Designing an antibody against a Salmonella EexN family lipoprotein

How does an antibody grip a protein surface where greasy side chains lie among charged ones? Covering nonpolar groups is generally favorable, but covering a charge strips away water that a polar partner must replace. The EexN family lipoprotein of Salmonella enterica poses this problem.

Target sequence: MLNNEKNKHYYTHLFFCIGITGCEDKTSVDWYVNHHNEMISKYTKCLLAKSWDDITCQNARSAINLEADKPDVRNGVIEARRQVMNRAMKGGDL

Starting antibody Fv: VH: EVQLLESGGGLVQPGGSLRLSCAASGFTFSSYDMNWVRQAPGKGLEWVSSISGSGGSTYYADSLKGRFTISRDNSKNTLYLQMNSLRAEDTAVYYCARDTFYVLTIWGQGTLVTVSS VL: QSVLTQPPSASGTPGQRVTISCTGTSSKVWIPYDISWYQQLPGTAPKLLIYGNDKRPSGVPNRFSGSKSGTSASLAISGLRSEDFADYYCGTWDENHPDTVFGGGTRLEIK

Folding the sequences together gives this model.
Amino acid sequence: MLNNEKNKHYYTHLFFCIGITGCEDKTSVDWYVNHHNEMISKYTKCLLAKSWDDITCQNARSAINLEADKPDVRNGVIEARRQVMNRAMKGGDL
Amino acid sequence: EVQLLESGGGLVQPGGSLRLSCAASGFTFSSYDMNWVRQAPGKGLEWVSSISGSGGSTYYADSLKGRFTISRDNSKNTLYLQMNSLRAEDTAVYYCARDTFYVLTIWGQGTLVTVSS
Amino acid sequence: QSVLTQPPSASGTPGQRVTISCTGTSSKVWIPYDISWYQQLPGTAPKLLIYGNDKRPSGVPNRFSGSKSGTSASLAISGLRSEDFADYYCGTWDENHPDTVFGGGTRLEIK
Repeated sequence: MLNNEKNKHYYTHLFFCIGITGCEDKTSVDWYVNHHNEMISKYTKCLLAKSWDDITCQNARSAINLEADKPDVRNGVIEARRQVMNRAMKGGDL
Repeated sequence: EVQLLESGGGLVQPGGSLRLSCAASGFTFSSYDMNWVRQAPGKGLEWVSSISGSGGSTYYADSLKGRFTISRDNSKNTLYLQMNSLRAEDTAVYYCARDTFYVLTIWGQGTLVTVSS
Repeated sequence: QSVLTQPPSASGTPGQRVTISCTGTSSKVWIPYDISWYQQLPGTAPKLLIYGNDKRPSGVPNRFSGSKSGTSASLAISGLRSEDFADYYCGTWDENHPDTVFGGGTRLEIK
């Protein structure tokens, strides 16, 4: 059915979104814009992994940029960065 | 003791190439992202490039225009910077620095690169 | 132009307290980045002095302190000593810039 990763991704979005309630690409920019808790959770994982060449991390970052004027997003970013720093402190490197 | 030691700097003509090395000791090298930072004589610090602990991800300052390549050999605990098509503005002390969660925690002593006729 | 702006110089006398500012040039929504401070003594490599806006790594005396409010961060040095003559750089990471960004540096003179 799907013949490569690009076509597989496209059909996955279309197929699940057409036929089933709640079927969404939960890694898209549009999805993260509407799901701030999941956006911040993904952002935190990306910070810890430094995986900024990953498209899903780029999408979470883009959604944060679009929503950055909202207090829950600003506070979430602050907390995510604090968690990363606390990991560095507990590792004894600082 | 955690240490970083750069080498490979020297005098090179414009258009030439040079490879810098940074020998790491006292920590698990492969667990840390690494950076190159340079400082032109009398100037401030300028980030050059970074590489993930595994070597799978690399990042470069836009001003380099693809002339530099960062790499690492985790079996030798060594970070590298291949510099090609060198220009006078590349004259600087080059530092390697260990990255701990977006903070440059350990710095080497630097190695001087002079690009001059 | 640097994303982070520092005064090019500062001065104080032994025993005094001095502050060095570091201000984000973009006042937009990315202001809450964590600031690090680096000390560079003459002829030496930079050394981490402050991380996470206000935290000291092991071995840094508590007369060095950091703070941040809004778009502005400060390094404070109390009980100034002649050996504090150095260049001081703030730095941050911004995911819109691929890695570390430095301020232009502040040369602290002890008079």

H: and L: mark the binder's heavy and light chains, unprefixed residues belong to the target, and numbering is sequential along each chain. Every complex is modeled, so structures and binding outcomes alike are predictions, not measurements.

1. Q: What do L:Y51V in the framework and L:N96S in CDR-L3 do to the starting design? A: They are predicted to be neutral. Valine keeps tyrosine's contacts with Met85 and Leu94 but loses Met89, while serine gives up a hydrogen bond to Asn65 and only grazes Arg61. The start remains the working design.

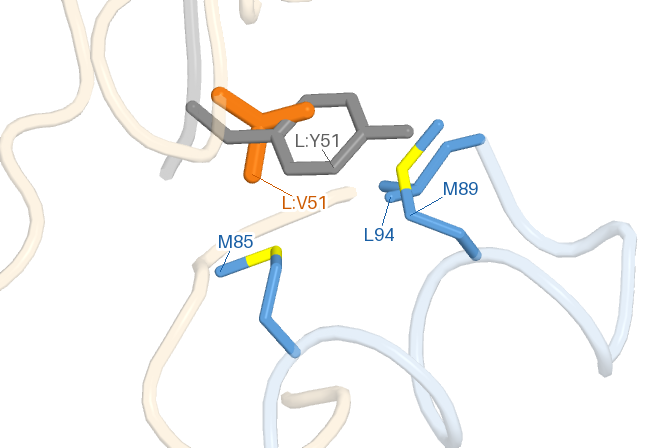
L:Y51V beside Met85, Met89 and Leu94, with the old side chain gray, the new one orange and target residues blue. Here and below, any dashes link polar atoms that lie close in one sampled model; the text goes by what most predictions agree on, which may be fewer bonds.

2. Q: What about H:Y102D in CDR-H3 with L:V29F in CDR-L1? A: The pair is predicted to be deleterious. H:Tyr102 lies against Leu47 and Lys50 and hydrogen-bonds to Trp52 and the Leu47 backbone, while L:Val29 meets Ala68, Asp69 and Arg74. Neither replacement can be placed reliably, leaving the cause open.

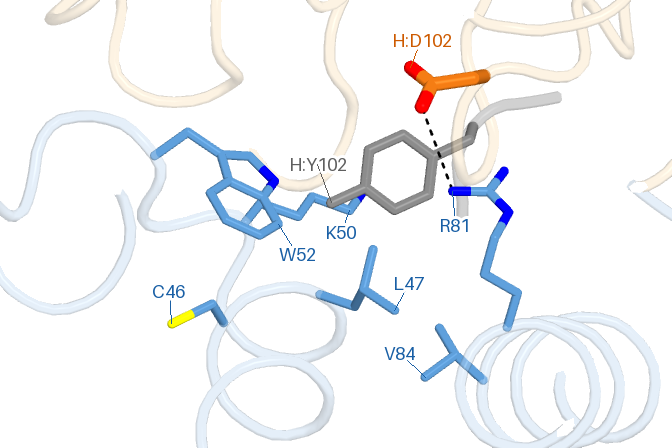
H:Y102D near Leu47, Lys50 and Trp52.

3. Q: How does H:Y102P fare alone? A: The prediction is deleterious. The new pose is uncertain, but proline lacks tyrosine's aromatic ring and hydroxyl, so lost packing and hydrogen bonding are plausible causes.

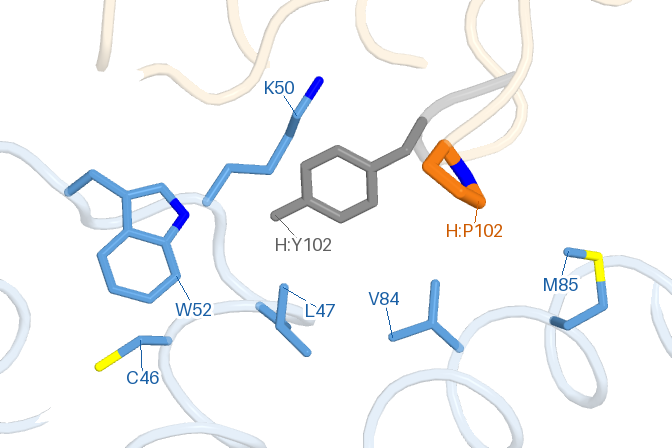
H:Y102P near Leu47, Lys50 and Trp52.

4. Q: What follows from L:P32A in CDR-L1? A: This swap is predicted to be beneficial and enters the working design. Proline touches Ile78, whereas alanine touches Val77 too, perhaps because a small, less constrained residue settles better against this helix. H:Phe101 also shifts from Leu48, Arg87 and Ala88 toward Leu47 and Met85.

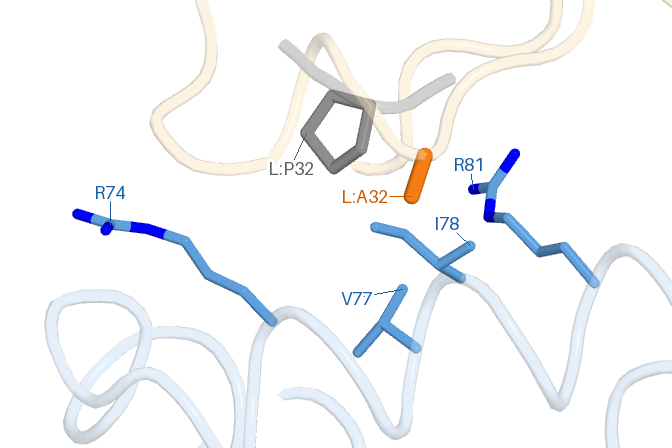
L:P32A beside Val77 and Ile78.

5. Q: What happens with H:Y102V and L:V29T? A: A strongly deleterious effect is predicted. In the working design, the tyrosine engages Lys50 and Trp52, while L:Val29 merely brushes Ala68 and Arg74. Losing the tyrosine seems the likelier cause, though no dependable pose emerges.

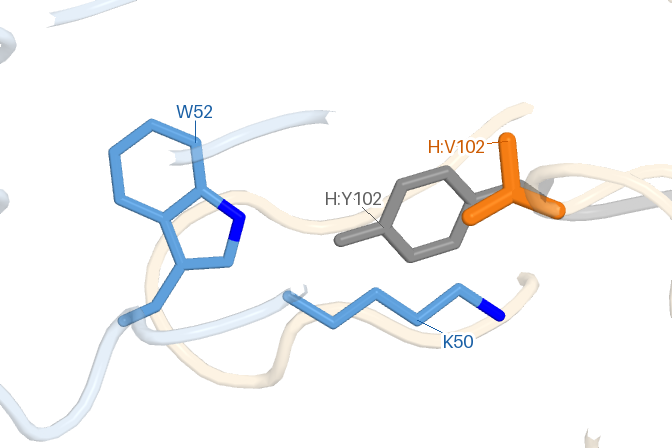
H:Y102V beside Lys50 and Trp52.

6. Q: And H:F101W in CDR-H3 with L:E95D in CDR-L3? A: Together they are predicted to be beneficial, and both are kept. Phenylalanine contacts Leu47, Arg81, Val84 and Met85; the broader tryptophan covers Leu48, Val84, Arg87 and Ala88. Where glutamate only rests against Arg61, aspartate adds hydrogen bonds to Tyr43 and Arg61 and a salt bridge to Arg81. Either swap could supply the gain.

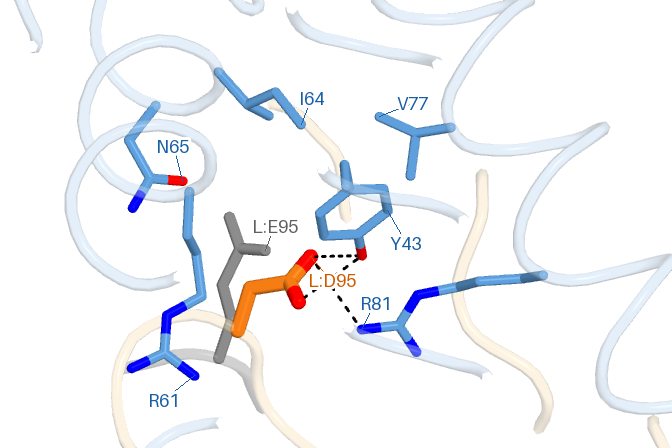
L:E95D among Tyr43, Arg61 and Arg81.

7. Q: How do L:A32V and L:D34E fare in CDR-L1? A: They are predicted to be deleterious. Valine adds Arg74 to alanine's contacts, and glutamate trades aspartate's contact with Met85 for a salt bridge to Arg81. These new contacts do not explain the decline.

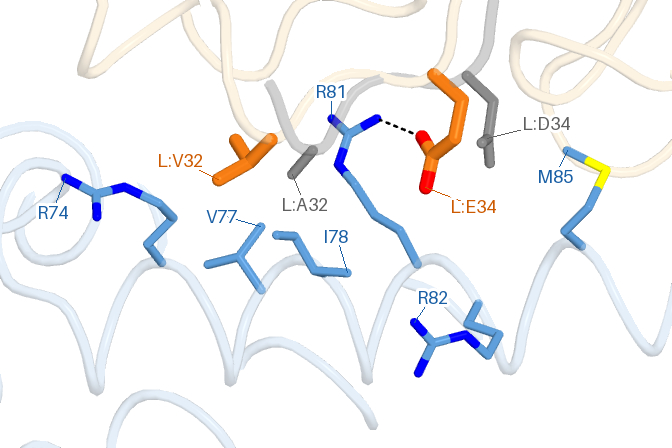
L:A32V and L:D34E near Arg74, Val77, Ile78, Arg81 and Met85.

8. Q: What of L:A32M with the neighboring L:Y33D? A: The prediction is strongly deleterious. Methionine loses alanine's seat on Val77 and Ile78 and finds no stable alternative. Aspartate exchanges tyrosine's packing on Arg81 for contact with Ile78 and a salt bridge to Arg82, which apparently cannot offset the losses.

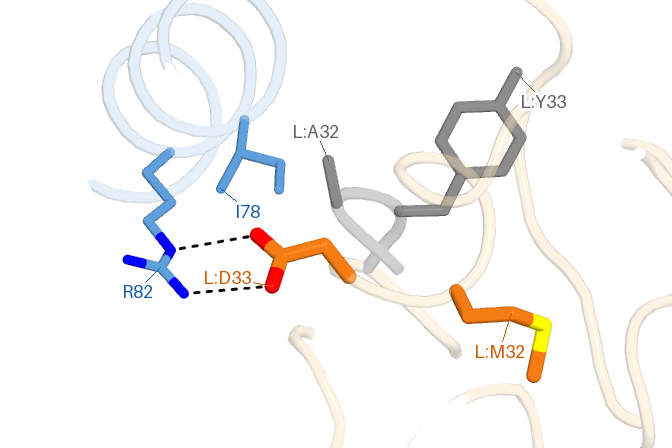
L:A32M and L:Y33D near Ile78 and Arg82, with the old binder overlaid on the new pose.

9. Q: What if H:T100I in CDR-H3 accompanies L:A32K? A: This pair is predicted to be strongly deleterious. Threonine skims Asp93, whereas isoleucine meets Ala88 and Met89. Lysine leaves Ile78 and reaches Asn65 and Arg81. Elsewhere, hydrogen bonds from H:Tyr32 to Asp93 and H:Ser57 to Asp53 disappear, suggesting a wider disturbance of the fit.

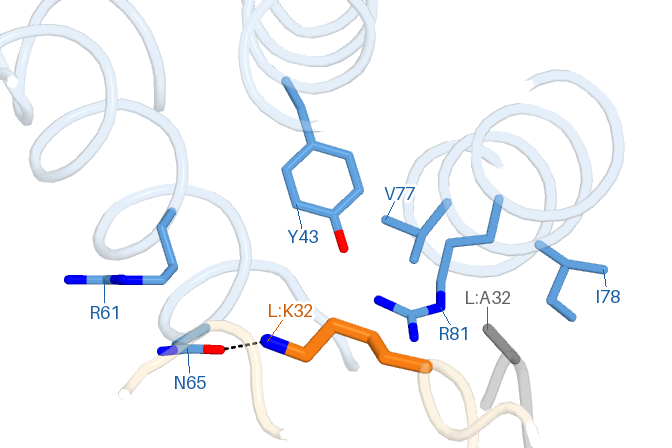
L:A32K among Asn65, Val77, Ile78 and Arg81.

10. Q: What comes of H:D99E and H:T105S in CDR-H3? A: A beneficial effect is predicted, and both join the working design. Glutamate keeps the salt bridge to Lys50 and adds packing against it, plausibly through its extra methylene. Serine largely lets go of Leu94, which H:Thr100 now contacts. The two contributions cannot be separated.

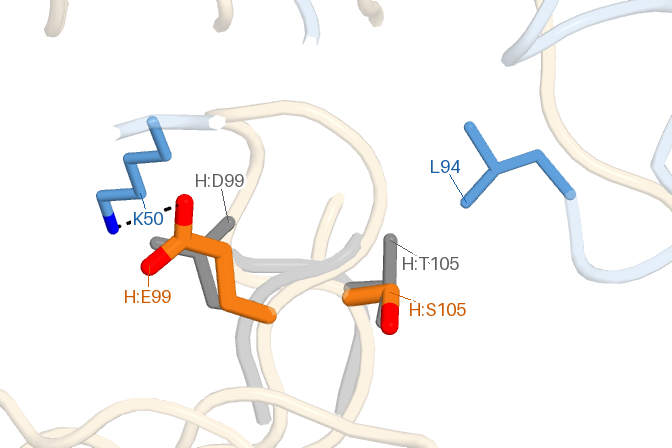
H:D99E and H:T105S with Lys50 and Leu94.

11. Q: What does L:D34E do by itself? A: It is predicted to be neutral and is not kept. Either acid rests against Met85. This points toward valine as the liability in trial 7, although the working design has since changed.

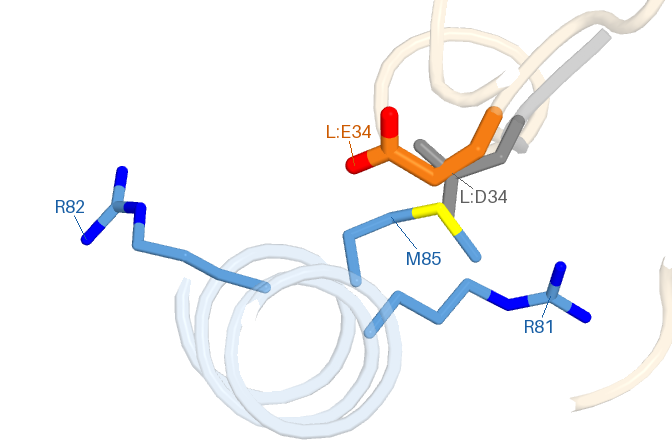
L:D34E near Arg81, Arg82 and Met85.

12. Q: How about L:Y33H together with the CDR-L2 swap L:G52K? A: They are predicted to be strongly deleterious. Histidine retains contact with Arg81, and lysine lies against Met85, which glycine scarcely reaches. However, backbone hydrogen bonds between L:Ser58 and Leu94 and between L:Trp93 and Arg81 vanish. Crowding by lysine is one possible cause.

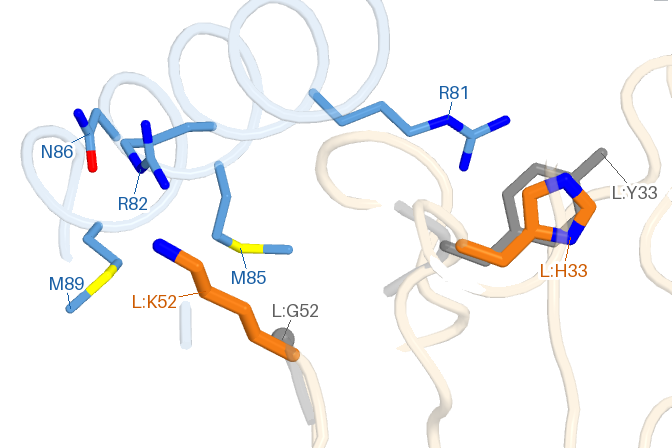
L:G52K and L:Y33H near Arg81, Arg82 and Met85.

13. Q: What is the effect of H:Y59R in CDR-H2? A: The prediction is neutral, and tyrosine stays. It packs against Trp52 and Asp53 and hydrogen-bonds along their loop, while arginine makes no lasting contact. The contacts do not explain why this loss is tolerated.

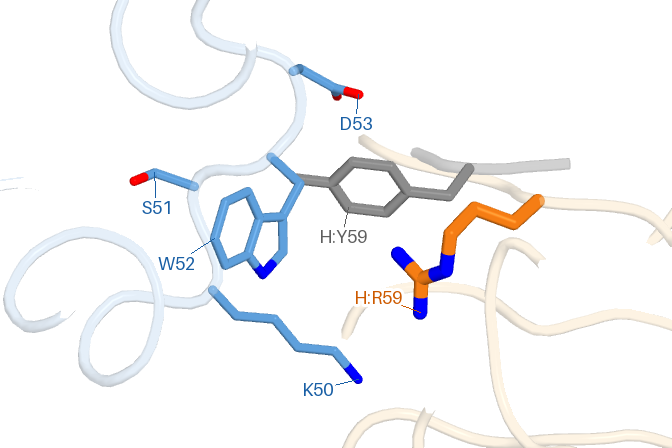
H:Y59R beside Lys50, Ser51, Trp52 and Asp53.

14. Q: What happens when L:D95E restores the original glutamate? A: The reversal is predicted to be deleterious, which supports a role for aspartate in trial 6. Both acids engage Tyr43, Arg61 and Arg81, so the shorter one may simply fit with less strain. H:Tyr59 also loses its hydrogen bond to the Asp53 backbone.

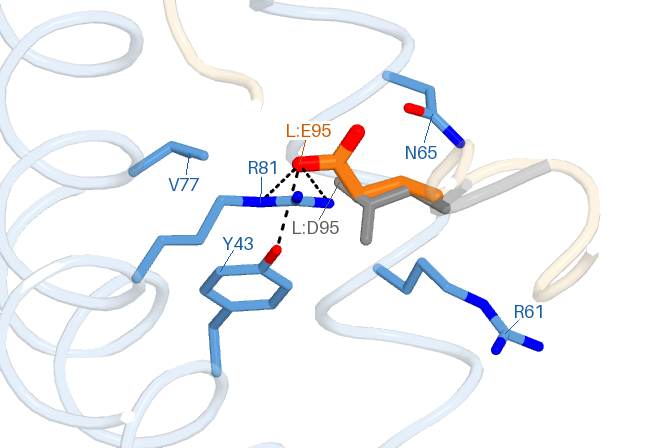
L:D95E among Tyr43, Arg61 and Arg81.

15. Q: Where does L:Y51E lead? A: It is predicted to be strongly deleterious. Glutamate keeps tyrosine's contact with Met89 but loses Leu94. Since valine is tolerated in the pair from trial 1, the likely trouble is a charge against nonpolar side chains.

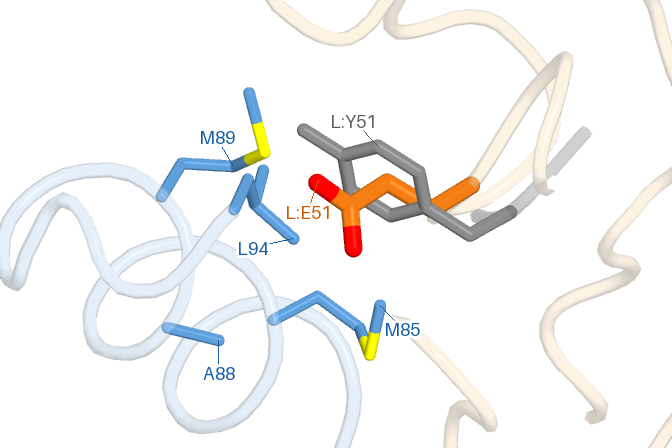
L:Y51E near Met85, Met89 and Leu94.

16. Q: How does H:V103I in CDR-H3 fare? A: It is predicted to be beneficial and is kept. Valine grazes Met85, and isoleucine extends that light touch to Ala88 and Leu94. L:Tyr51 and L:Lys55 gain contact with Met85, and L:Ile31 with Ile78, so the extra carbon may act partly by settling the surrounding interface.

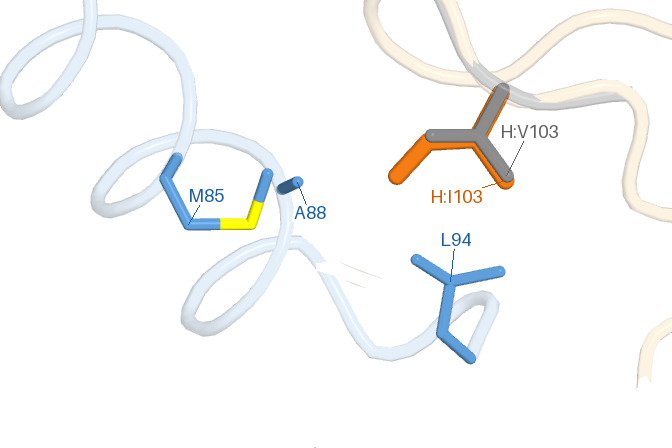
H:V103I near Met85, Ala88 and Leu94.

The best design carries H:D99E, H:F101W, H:V103I, H:T105S, L:P32A and L:E95D, and is predicted to bind far better than the start.

Final sequence: VH: EVQLLESGGGLVQPGGSLRLSCAASGFTFSSYDMNWVRQAPGKGLEWVSSISGSGGSTYYADSLKGRFTISRDNSKNTLYLQMNSLRAEDTAVYYCARETWYILSIWGQGTLVTVSS VL: QSVLTQPPSASGTPGQRVTISCTGTSSKVWIAYDISWYQQLPGTAPKLLIYGNDKRPSGVPNRFSGSKSGTSASLAISGLRSEDFADYYCGTWDDNHPDTVFGGGTRLEIK

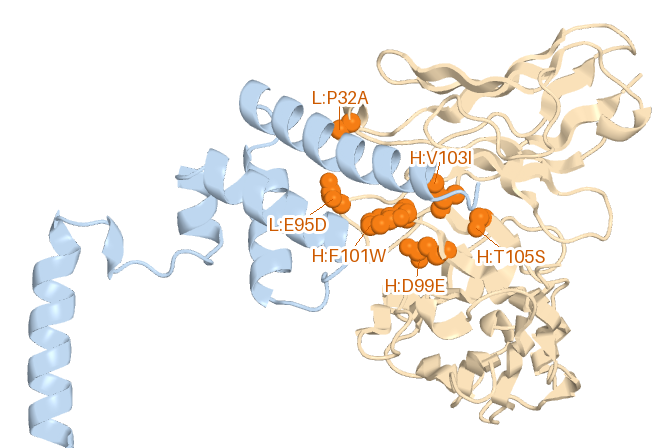
The final complex, with the target pale blue, the binder pale orange and side chains that differ from the start as orange spheres.

What does this target want? In CDR-H3, the predictions favor tyrosine at H:102 against Leu47, Lys50 and Trp52, and isoleucine at H:103 near Met85. They also favor tryptophan at H:101 over Leu48 and Val84, and glutamate at H:99 beside Lys50, though each is tested only in a pair. On the light chain, they favor a small alanine at L:32 against Val77 and Ile78, a short acid at L:95 between Tyr43, Arg61 and Arg81, and an uncharged, hydrophobic side chain at L:51 by Met85 and Leu94.

The predictions discourage replacing H:Tyr102 or putting an acid at L:51. Less certainly, because the swaps come paired, they discourage bulk at L:32 or L:52 and the loss of L:Tyr33. An added salt bridge or contact does not ensure better predicted binding, so each swap is best judged across the whole interface.